Side-chain requirements of a nanobody modelled against ribosome hibernation promoting factor

The target was a ribosome hibernation promoting factor from Planctomycetota, or possibly one domain of it. Proteins of this family help bacteria hold their ribosomes in an inactive state.

Target sequence: MQVTVKGRHIGVNEELKRYCTEKASRLPRLYDRIRSVEVILDGREGLHTAEMLVHSDGSQPFVASEEHADAFAAVDLLMDKIEQQLRRHKERHRNRKHPPMDSGSGTAP

Starting nanobody (VHH) sequence: EVQLVESGGGLVQPGGSLTLSCAASGSTISFYNMAWYRQAPGKKRELVAGIASDGIPHYMDSVKGRFTISRDNAKNSVYLQMNSLRAEDTAVYYCAARRSGNTPDMYWGQGTLVTVSS

In silico complex, binder last:
């Protein structure tokens, strides 16, 4: 899995790049079909934005963005959103809608 | 909700060391991203260091290499080891928590004063 961290208008602080990379490296533990992660950082006085694109086997990436006065907090919030999307996607692919076969009154949910 | 109480602040000479502690209650910190912020007189509150619920730390540039953040989930506590202290490190230090996988809401302690003066 490859992780790319870019600054939209300025260079990326090395600590922030390291943090993004290390956080993103944990995503395969949640969803093992991730192929690459792109993080786009932007900032001006008093406000930082972070955008993440997570590419997997599917045709559409998982996308989130967040903003916060603290760039690291923006990344944390961004990770929370991405992880929620991945968990929901994983559950949809693993969701079994059929009742047990031995149930006399089995009902689809 | 989580409640946070800082301790360990005090007066120290430049070049000295100090350990700050943040004791949490009301909830386990295992679900929280924890951080230390500081506010010097006349300045905005700023991030010093953070440690995510998964244990990944981060530091502002001016403290990297001098400060170490750590968490001990069994003691429900977070620590900031501060070495090579400088006058510009003088501030009220705050422990903060933000729950993982939830809202951006921040929980704050009352603060502990660190004074670095010769």

The site was largely helical. One stretch of the target presented Glu15, Arg18, Tyr19, Glu22, Lys23 and Arg26, and another presented Phe72, Ala73, Asp76, Leu77, Asp80 and Lys81. Strand residues Glu66 and His68 and loop residue Asp70 completed the surface. Numbering is sequential along each chain and follows no antibody scheme.

All structures and changes in binding were computed from modelled interfaces, and none was measured. Every edit was made in the nanobody, and each mutant was compared with the template, meaning the best design up to that point.

1. In silico, the affinity of the Ile56Ala, His58Lys mutant declined steeply relative to the starting template, and no reliable pose was found. Both residues lay in CDR2, where Ile56 had rested against target Tyr19, Glu22, Lys23 and Arg26, and His58 against target Glu15, Tyr19 and Phe72. Alanine offers much less nonpolar surface than isoleucine, and lysine substitutes a flexible, charged chain for a flat ring. Either change could have undone the packing.

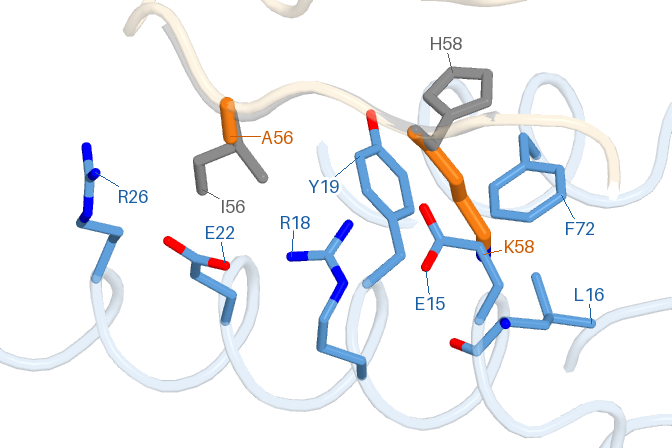
His58Lys and Ile56Ala are laid onto the template pose, with old side chains gray, new ones orange, and target Glu15, Leu16, Arg18, Tyr19, Glu22, Arg26 and Phe72 blue. Here and below, any dashes link polar atoms that lie close in one sampled model; the description keeps to bonds found in a majority of the models.

2. The Tyr59Asn, Arg98Leu mutant showed far poorer predicted binding and could not be placed with confidence. Arg98 in CDR3 had formed a salt bridge with target Asp76 while lying against Leu77. Leucine might preserve the nonpolar contact, but cannot pair with an acid. Tyr59 in CDR2 had bonded to target Glu15 through its backbone, which made the lost arginine the more obvious suspect, although the edits were not separated.

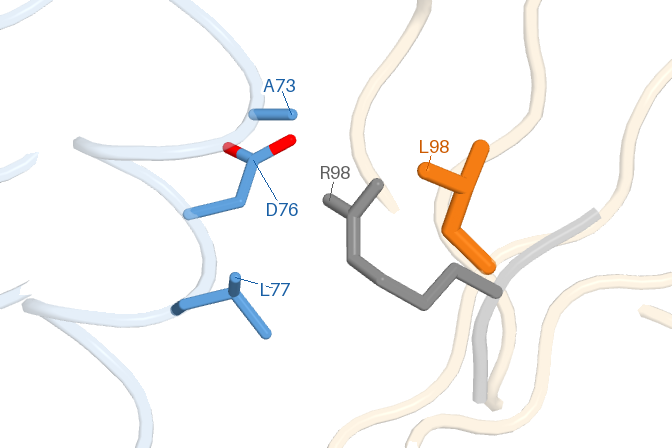
Arg98Leu is laid onto the template pose beside target Ala73, Asp76 and Leu77.

3. As a result of Ile56Val and Arg98Trp, much of the predicted affinity was lost, along with any dependable pose. Valine shortened the CDR2 side chain that had met target Tyr19 and its neighbors. Tryptophan put a bulky neutral ring where CDR3 had offered a positive charge to target Asp76. Both packing and charge pairing may therefore have suffered.

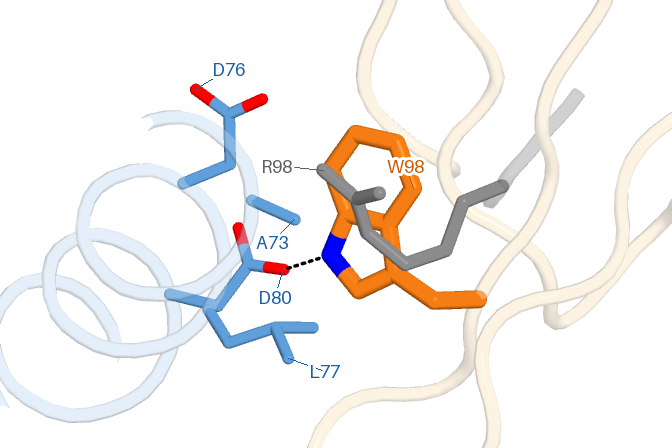
Arg98Trp is shown with target Ala73, Asp76, Leu77 and Asp80.

4. Taken together, Phe31Thr and His58Tyr appeared to favor binding in the model, and this mutant became the template. Position 31 in CDR1 made no consistent target contact before or after. Tyr58 kept the histidine's partners, target Glu15, Tyr19 and Phe72, and framework Met60 gained a contact with target Phe72. The larger ring plausibly filled this aromatic patch better, though an indirect contribution from Thr31 could not be excluded.

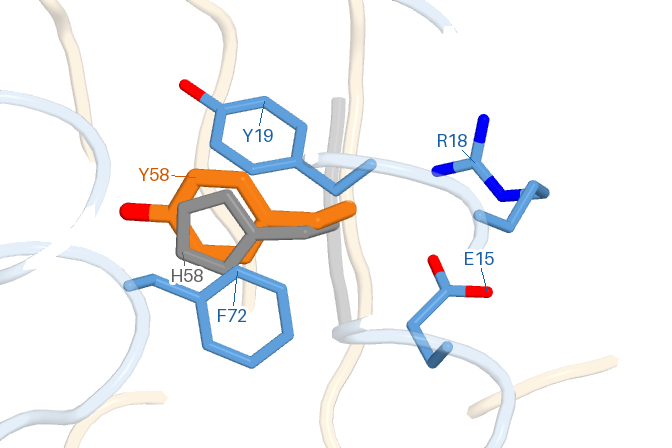
His58Tyr is shown with target Glu15, Arg18, Tyr19 and Phe72.

5. The computed affinity of the Tyr58Phe, Ser100Phe mutant fell far below that of the new template, and its pose was uncertain. The first edit removed the hydroxyl from the ring lying against target Glu15, Tyr19 and Phe72. The second placed a large hydrophobic group in CDR3, where serine had only grazed target Asp80. The cause could have been lost polarity at one site, crowding beside an acid at the other, or both.

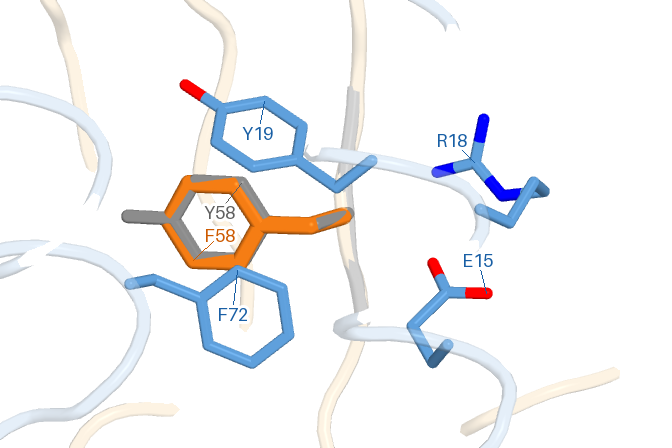
Tyr58Phe is superimposed on the template pose near target Glu15, Arg18, Tyr19 and Phe72.

6. The Ala52Phe mutant showed much poorer modelled binding and gave no trustworthy complex. Ala52 in CDR2 had been just within reach of target Tyr19 and Lys23. Such a light contact need not mean that there is room to spare, and a phenyl ring probably overfilled a space suited to a methyl group.

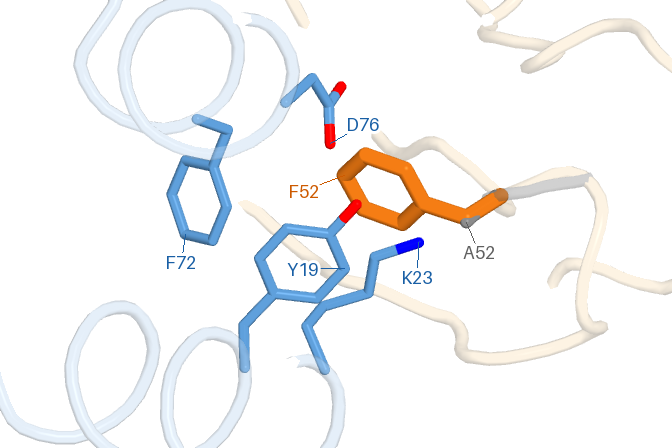
Ala52Phe is laid onto the template pose among target Tyr19, Lys23, Phe72 and Asp76.

7. With Ile56Val as the only edit, predicted affinity dropped sharply, and the nanobody could no longer be positioned reliably. Isoleucine had lain against target Tyr19, Glu22, Lys23 and Arg26. Although the last three are charged at their tips, their hydrocarbon stems can form a nonpolar bed. Valine is just one carbon smaller, so the fit seemed to depend on the full reach of isoleucine. This edit might also have sufficed to explain mutant 3.

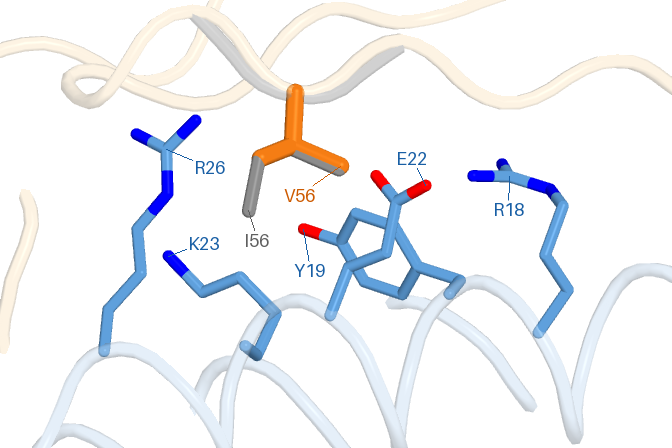
Ile56Val is laid onto the template pose with target Arg18, Tyr19, Glu22, Lys23 and Arg26.

8. As a pair, Ile56Val and Met106Lys appeared to disfavor binding strongly in the prediction, which settled on no clear pose. Met106 in CDR3 had lacked a stable target contact, whereas shortening Ile56 against the target helix had already proved costly alone. The lysine did not compensate, and its own effect could not be judged.

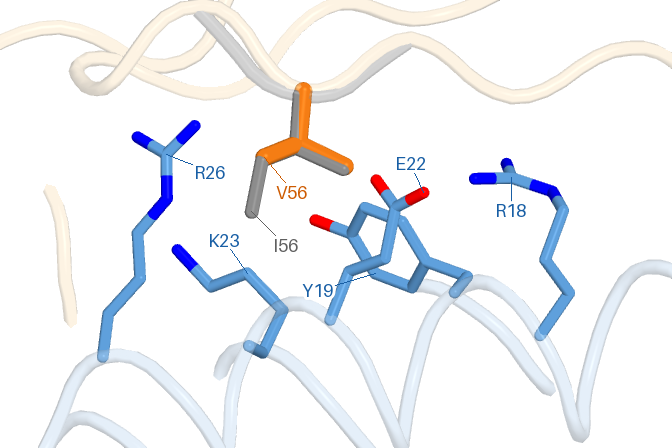
Ile56Val from the double mutant is overlaid on the template pose with target Arg18, Tyr19, Glu22, Lys23 and Arg26.

9. In silico, the affinity of the Pro57Ala, Thr103Leu mutant improved over the template, and both edits were carried forward. Ala57 in CDR2 retained the backbone hydrogen bond that proline had made to target Arg18. In CDR3, Thr103 had brushed target Leu77, while Leu103 had no lasting contact. These contacts did not explain the gain. Removing proline's backbone constraint may have helped CDR2 settle, but neither edit was tested alone.

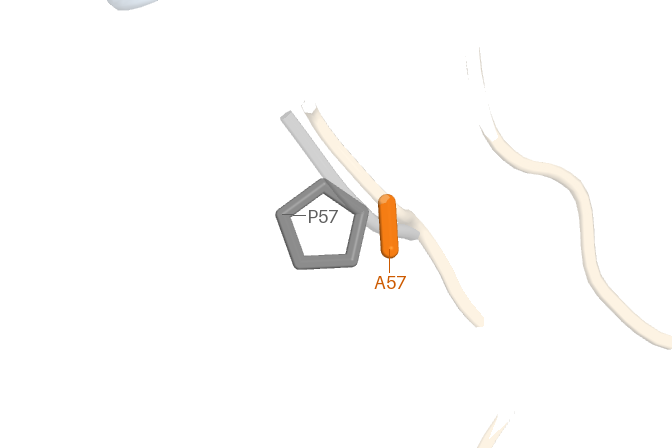
Pro57Ala is shown with no target residue close enough to be drawn.

10. The Tyr59Phe, Arg98Lys mutant showed far weaker predicted binding, without a well-defined pose. In this template, nanobody Arg98 had lain against target Asp76 and Leu77 and formed a salt bridge with Asp80. Lysine keeps the charge but lacks the reach and broad hydrogen-bonding edge of arginine. Phenylalanine could in principle keep the backbone bond from position 59 to target Glu15, yet the missing hydroxyl might have mattered within the nanobody. Responsibility remained unresolved.

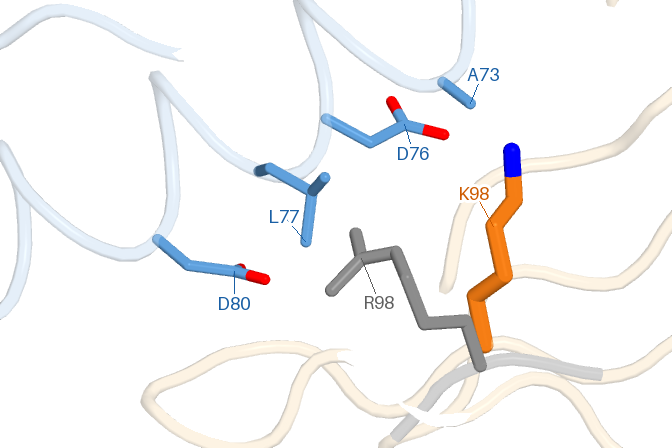
Arg98Lys is superimposed on the template pose beside target Ala73, Asp76, Leu77 and Asp80.

11. As a result of Met106Gln, predicted affinity was gained, and the mutant became the template. Where methionine had found no steady partner, the glutamine in CDR3 formed a hydrogen bond to target His68. Nanobody Asn33 also gained a hydrogen bond to target Asp80, and nanobody Ala52 came against target Lys23. Arg98 of CDR3 picked up target Ala73 while giving up Leu77 and its salt bridge to Asp80. The benefit belonged to this single edit and probably reflected both the new polar contact and the adjustments around it.

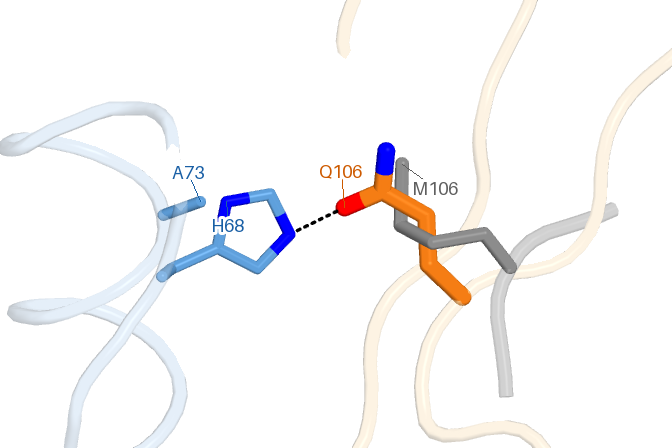
Met106Gln is shown with target His68 and Ala73.

12. Taken on its own, Tyr58Asn appeared to disfavor modelled binding heavily, and no credible pose emerged. The tyrosine had covered target Glu15, Tyr19 and Phe72. Asparagine can make hydrogen bonds, but its short amide presumably could not replace a ring against the target's aromatic side chains.

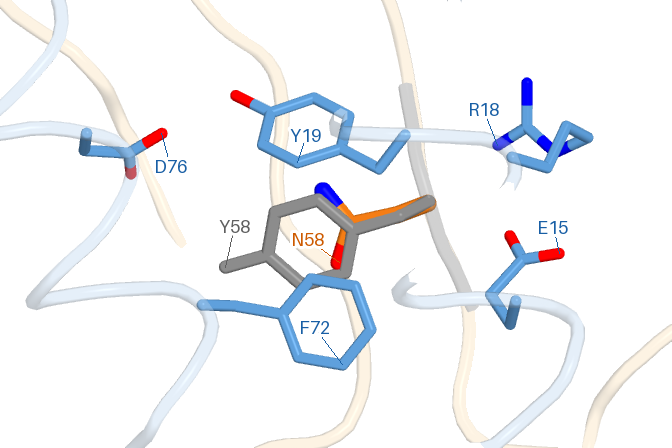
Tyr58Asn is laid onto the template pose with target Glu15, Arg18, Tyr19, Phe72 and Asp76.

13. The computed affinity of the Asn33Asp mutant declined greatly relative to the template, leaving its placement in doubt. Asn33 in CDR1 had touched target Asp76 and formed a hydrogen bond to Asp80. Aspartate has nearly the same shape, but exchanges a hydrogen-bond donor for a negative charge. Repulsion from these target acids was the likely cause.

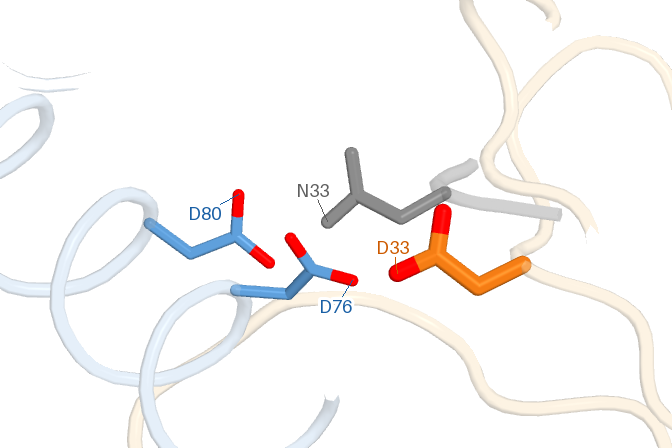
Asn33Asp is overlaid on the template pose beside target Asp76 and Asp80.

14. The Asp54Glu, Ser100Arg mutant showed poorer predicted binding. Asp54 in CDR2 had formed salt bridges with target Lys23 and Arg26, while the longer glutamate touched both but paired only with Lys23. Ser100 in CDR3 had by now rested against target Leu77 and Asp80, with a backbone hydrogen bond to the latter. Arginine instead formed salt bridges with target Asp80 and Glu83, but approached the like charge of target Arg87. Nanobody Asn33 lost its bond to target Asp80, and nanobody Ala52 and Ile56 lost their packing against target Lys23 and Arg26, respectively. The new ion pairs apparently did not repay these disturbances.

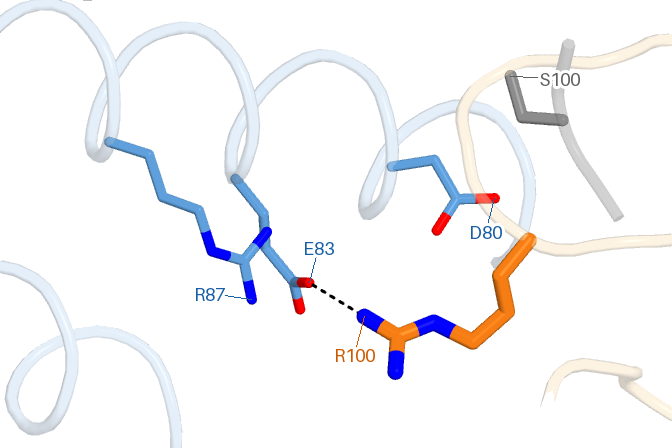
Ser100Arg is shown with target Asp80, Glu83 and Arg87, with the template laid onto the new pose.

15. With Ala57Arg and Asp105Gly, a large part of the predicted affinity was lost, and the pose shifted. Arg57 kept the backbone bond to target Arg18, but Gly105 in CDR3 lost the contact that aspartate had made with target Leu77. Nanobody Asn33 no longer bonded to target Asp80, and nanobody Arg98 and Ser100 lost their packing against target Asp76 and Leu77, respectively. Losses clustered around CDR3 suggested that glycine had loosened the loop, although the arginine might also have contributed.

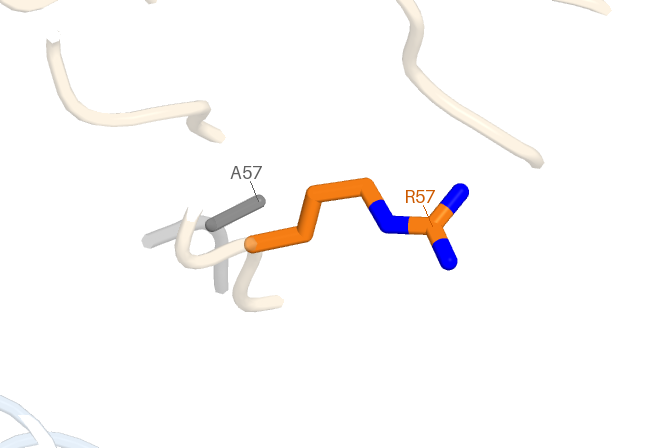
Ala57Arg is shown without target residues, none being near enough to draw.

16. In combination, Ala57Trp and Gln106Asn appeared to disfavor binding severely in the model, which yielded no secure pose. Ala57 had engaged target Arg18 through its backbone, an interaction that an indole would not obviously improve. The shorter amide at position 106 may have failed to reach target His68. Added bulk and lost reach could not be distinguished as causes.

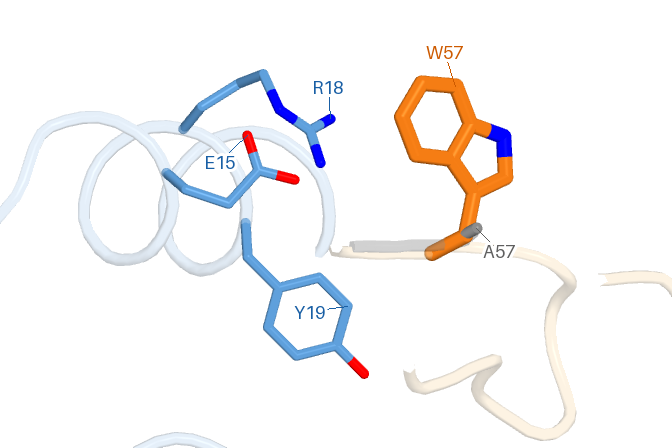
Ala57Trp is laid onto the template pose near target Glu15, Arg18 and Tyr19.

17. In silico, the affinity of the Tyr58Ser mutant fell far below the template's, and no convincing complex was obtained. Serine retained a hydroxyl but lacked the ring that had spanned target Glu15, Tyr19 and Phe72. As with asparagine, a small polar side chain seemed unable to stand in for tyrosine.

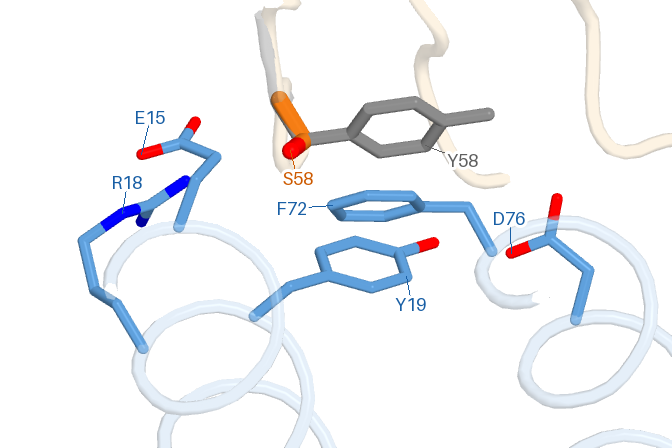
Tyr58Ser is superimposed on the template pose with target Glu15, Arg18, Tyr19, Phe72 and Asp76.

The best design overall was mutant 11, which carried Phe31Thr, Pro57Ala, His58Tyr, Thr103Leu and Met106Gln. Its predicted binding was far better than that of the starting nanobody, and its interface was modelled with confidence.

Final sequence: EVQLVESGGGLVQPGGSLTLSCAASGSTISTYNMAWYRQAPGKKRELVAGIASDGIAYYMDSVKGRFTISRDNAKNSVYLQMNSLRAEDTAVYYCAARRSGNLPDQYWGQGTLVTVSS

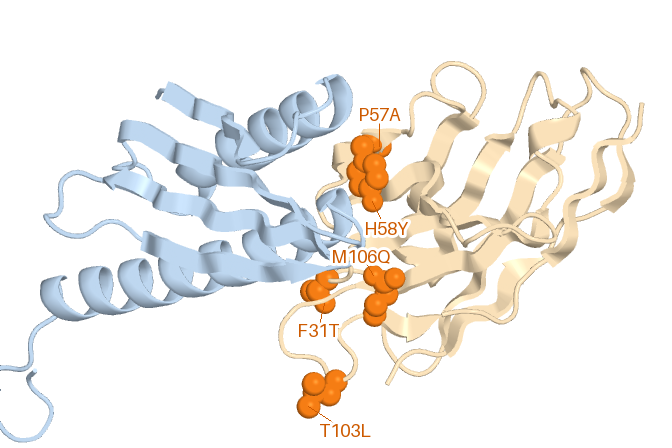
The whole final complex is shown with the target pale blue, the nanobody pale orange, and side chains that differ from the start as orange spheres.

Against the target surface around Tyr19, the predictions favored a closely fitted CDR2, with a small residue at 52, isoleucine at 56 and tyrosine at 58. Aspartate at 54 suited target Lys23 and Arg26, while nanobody positions 57 and 59 supplied backbone hydrogen bonds. Framework Tyr37, Leu47 and Met60 covered the region of target Asp70 and Phe72, and framework Lys64 paired with target Glu15, though none of these was varied.

Around target Asp76 and Asp80, the predictions favored a neutral amide at nanobody position 33, with glutamine at 106 reaching to target His68. Arg98, Ser100 and Asp105 of CDR3 completed this side, although the evidence for them, as for Asp54, came only from paired edits. The clearest changes to avoid were bulk at 52, a shorter side chain at 56, a small polar residue at 58 and a negative charge at 33. Even conservative substitutions could carry a large predicted cost at this site.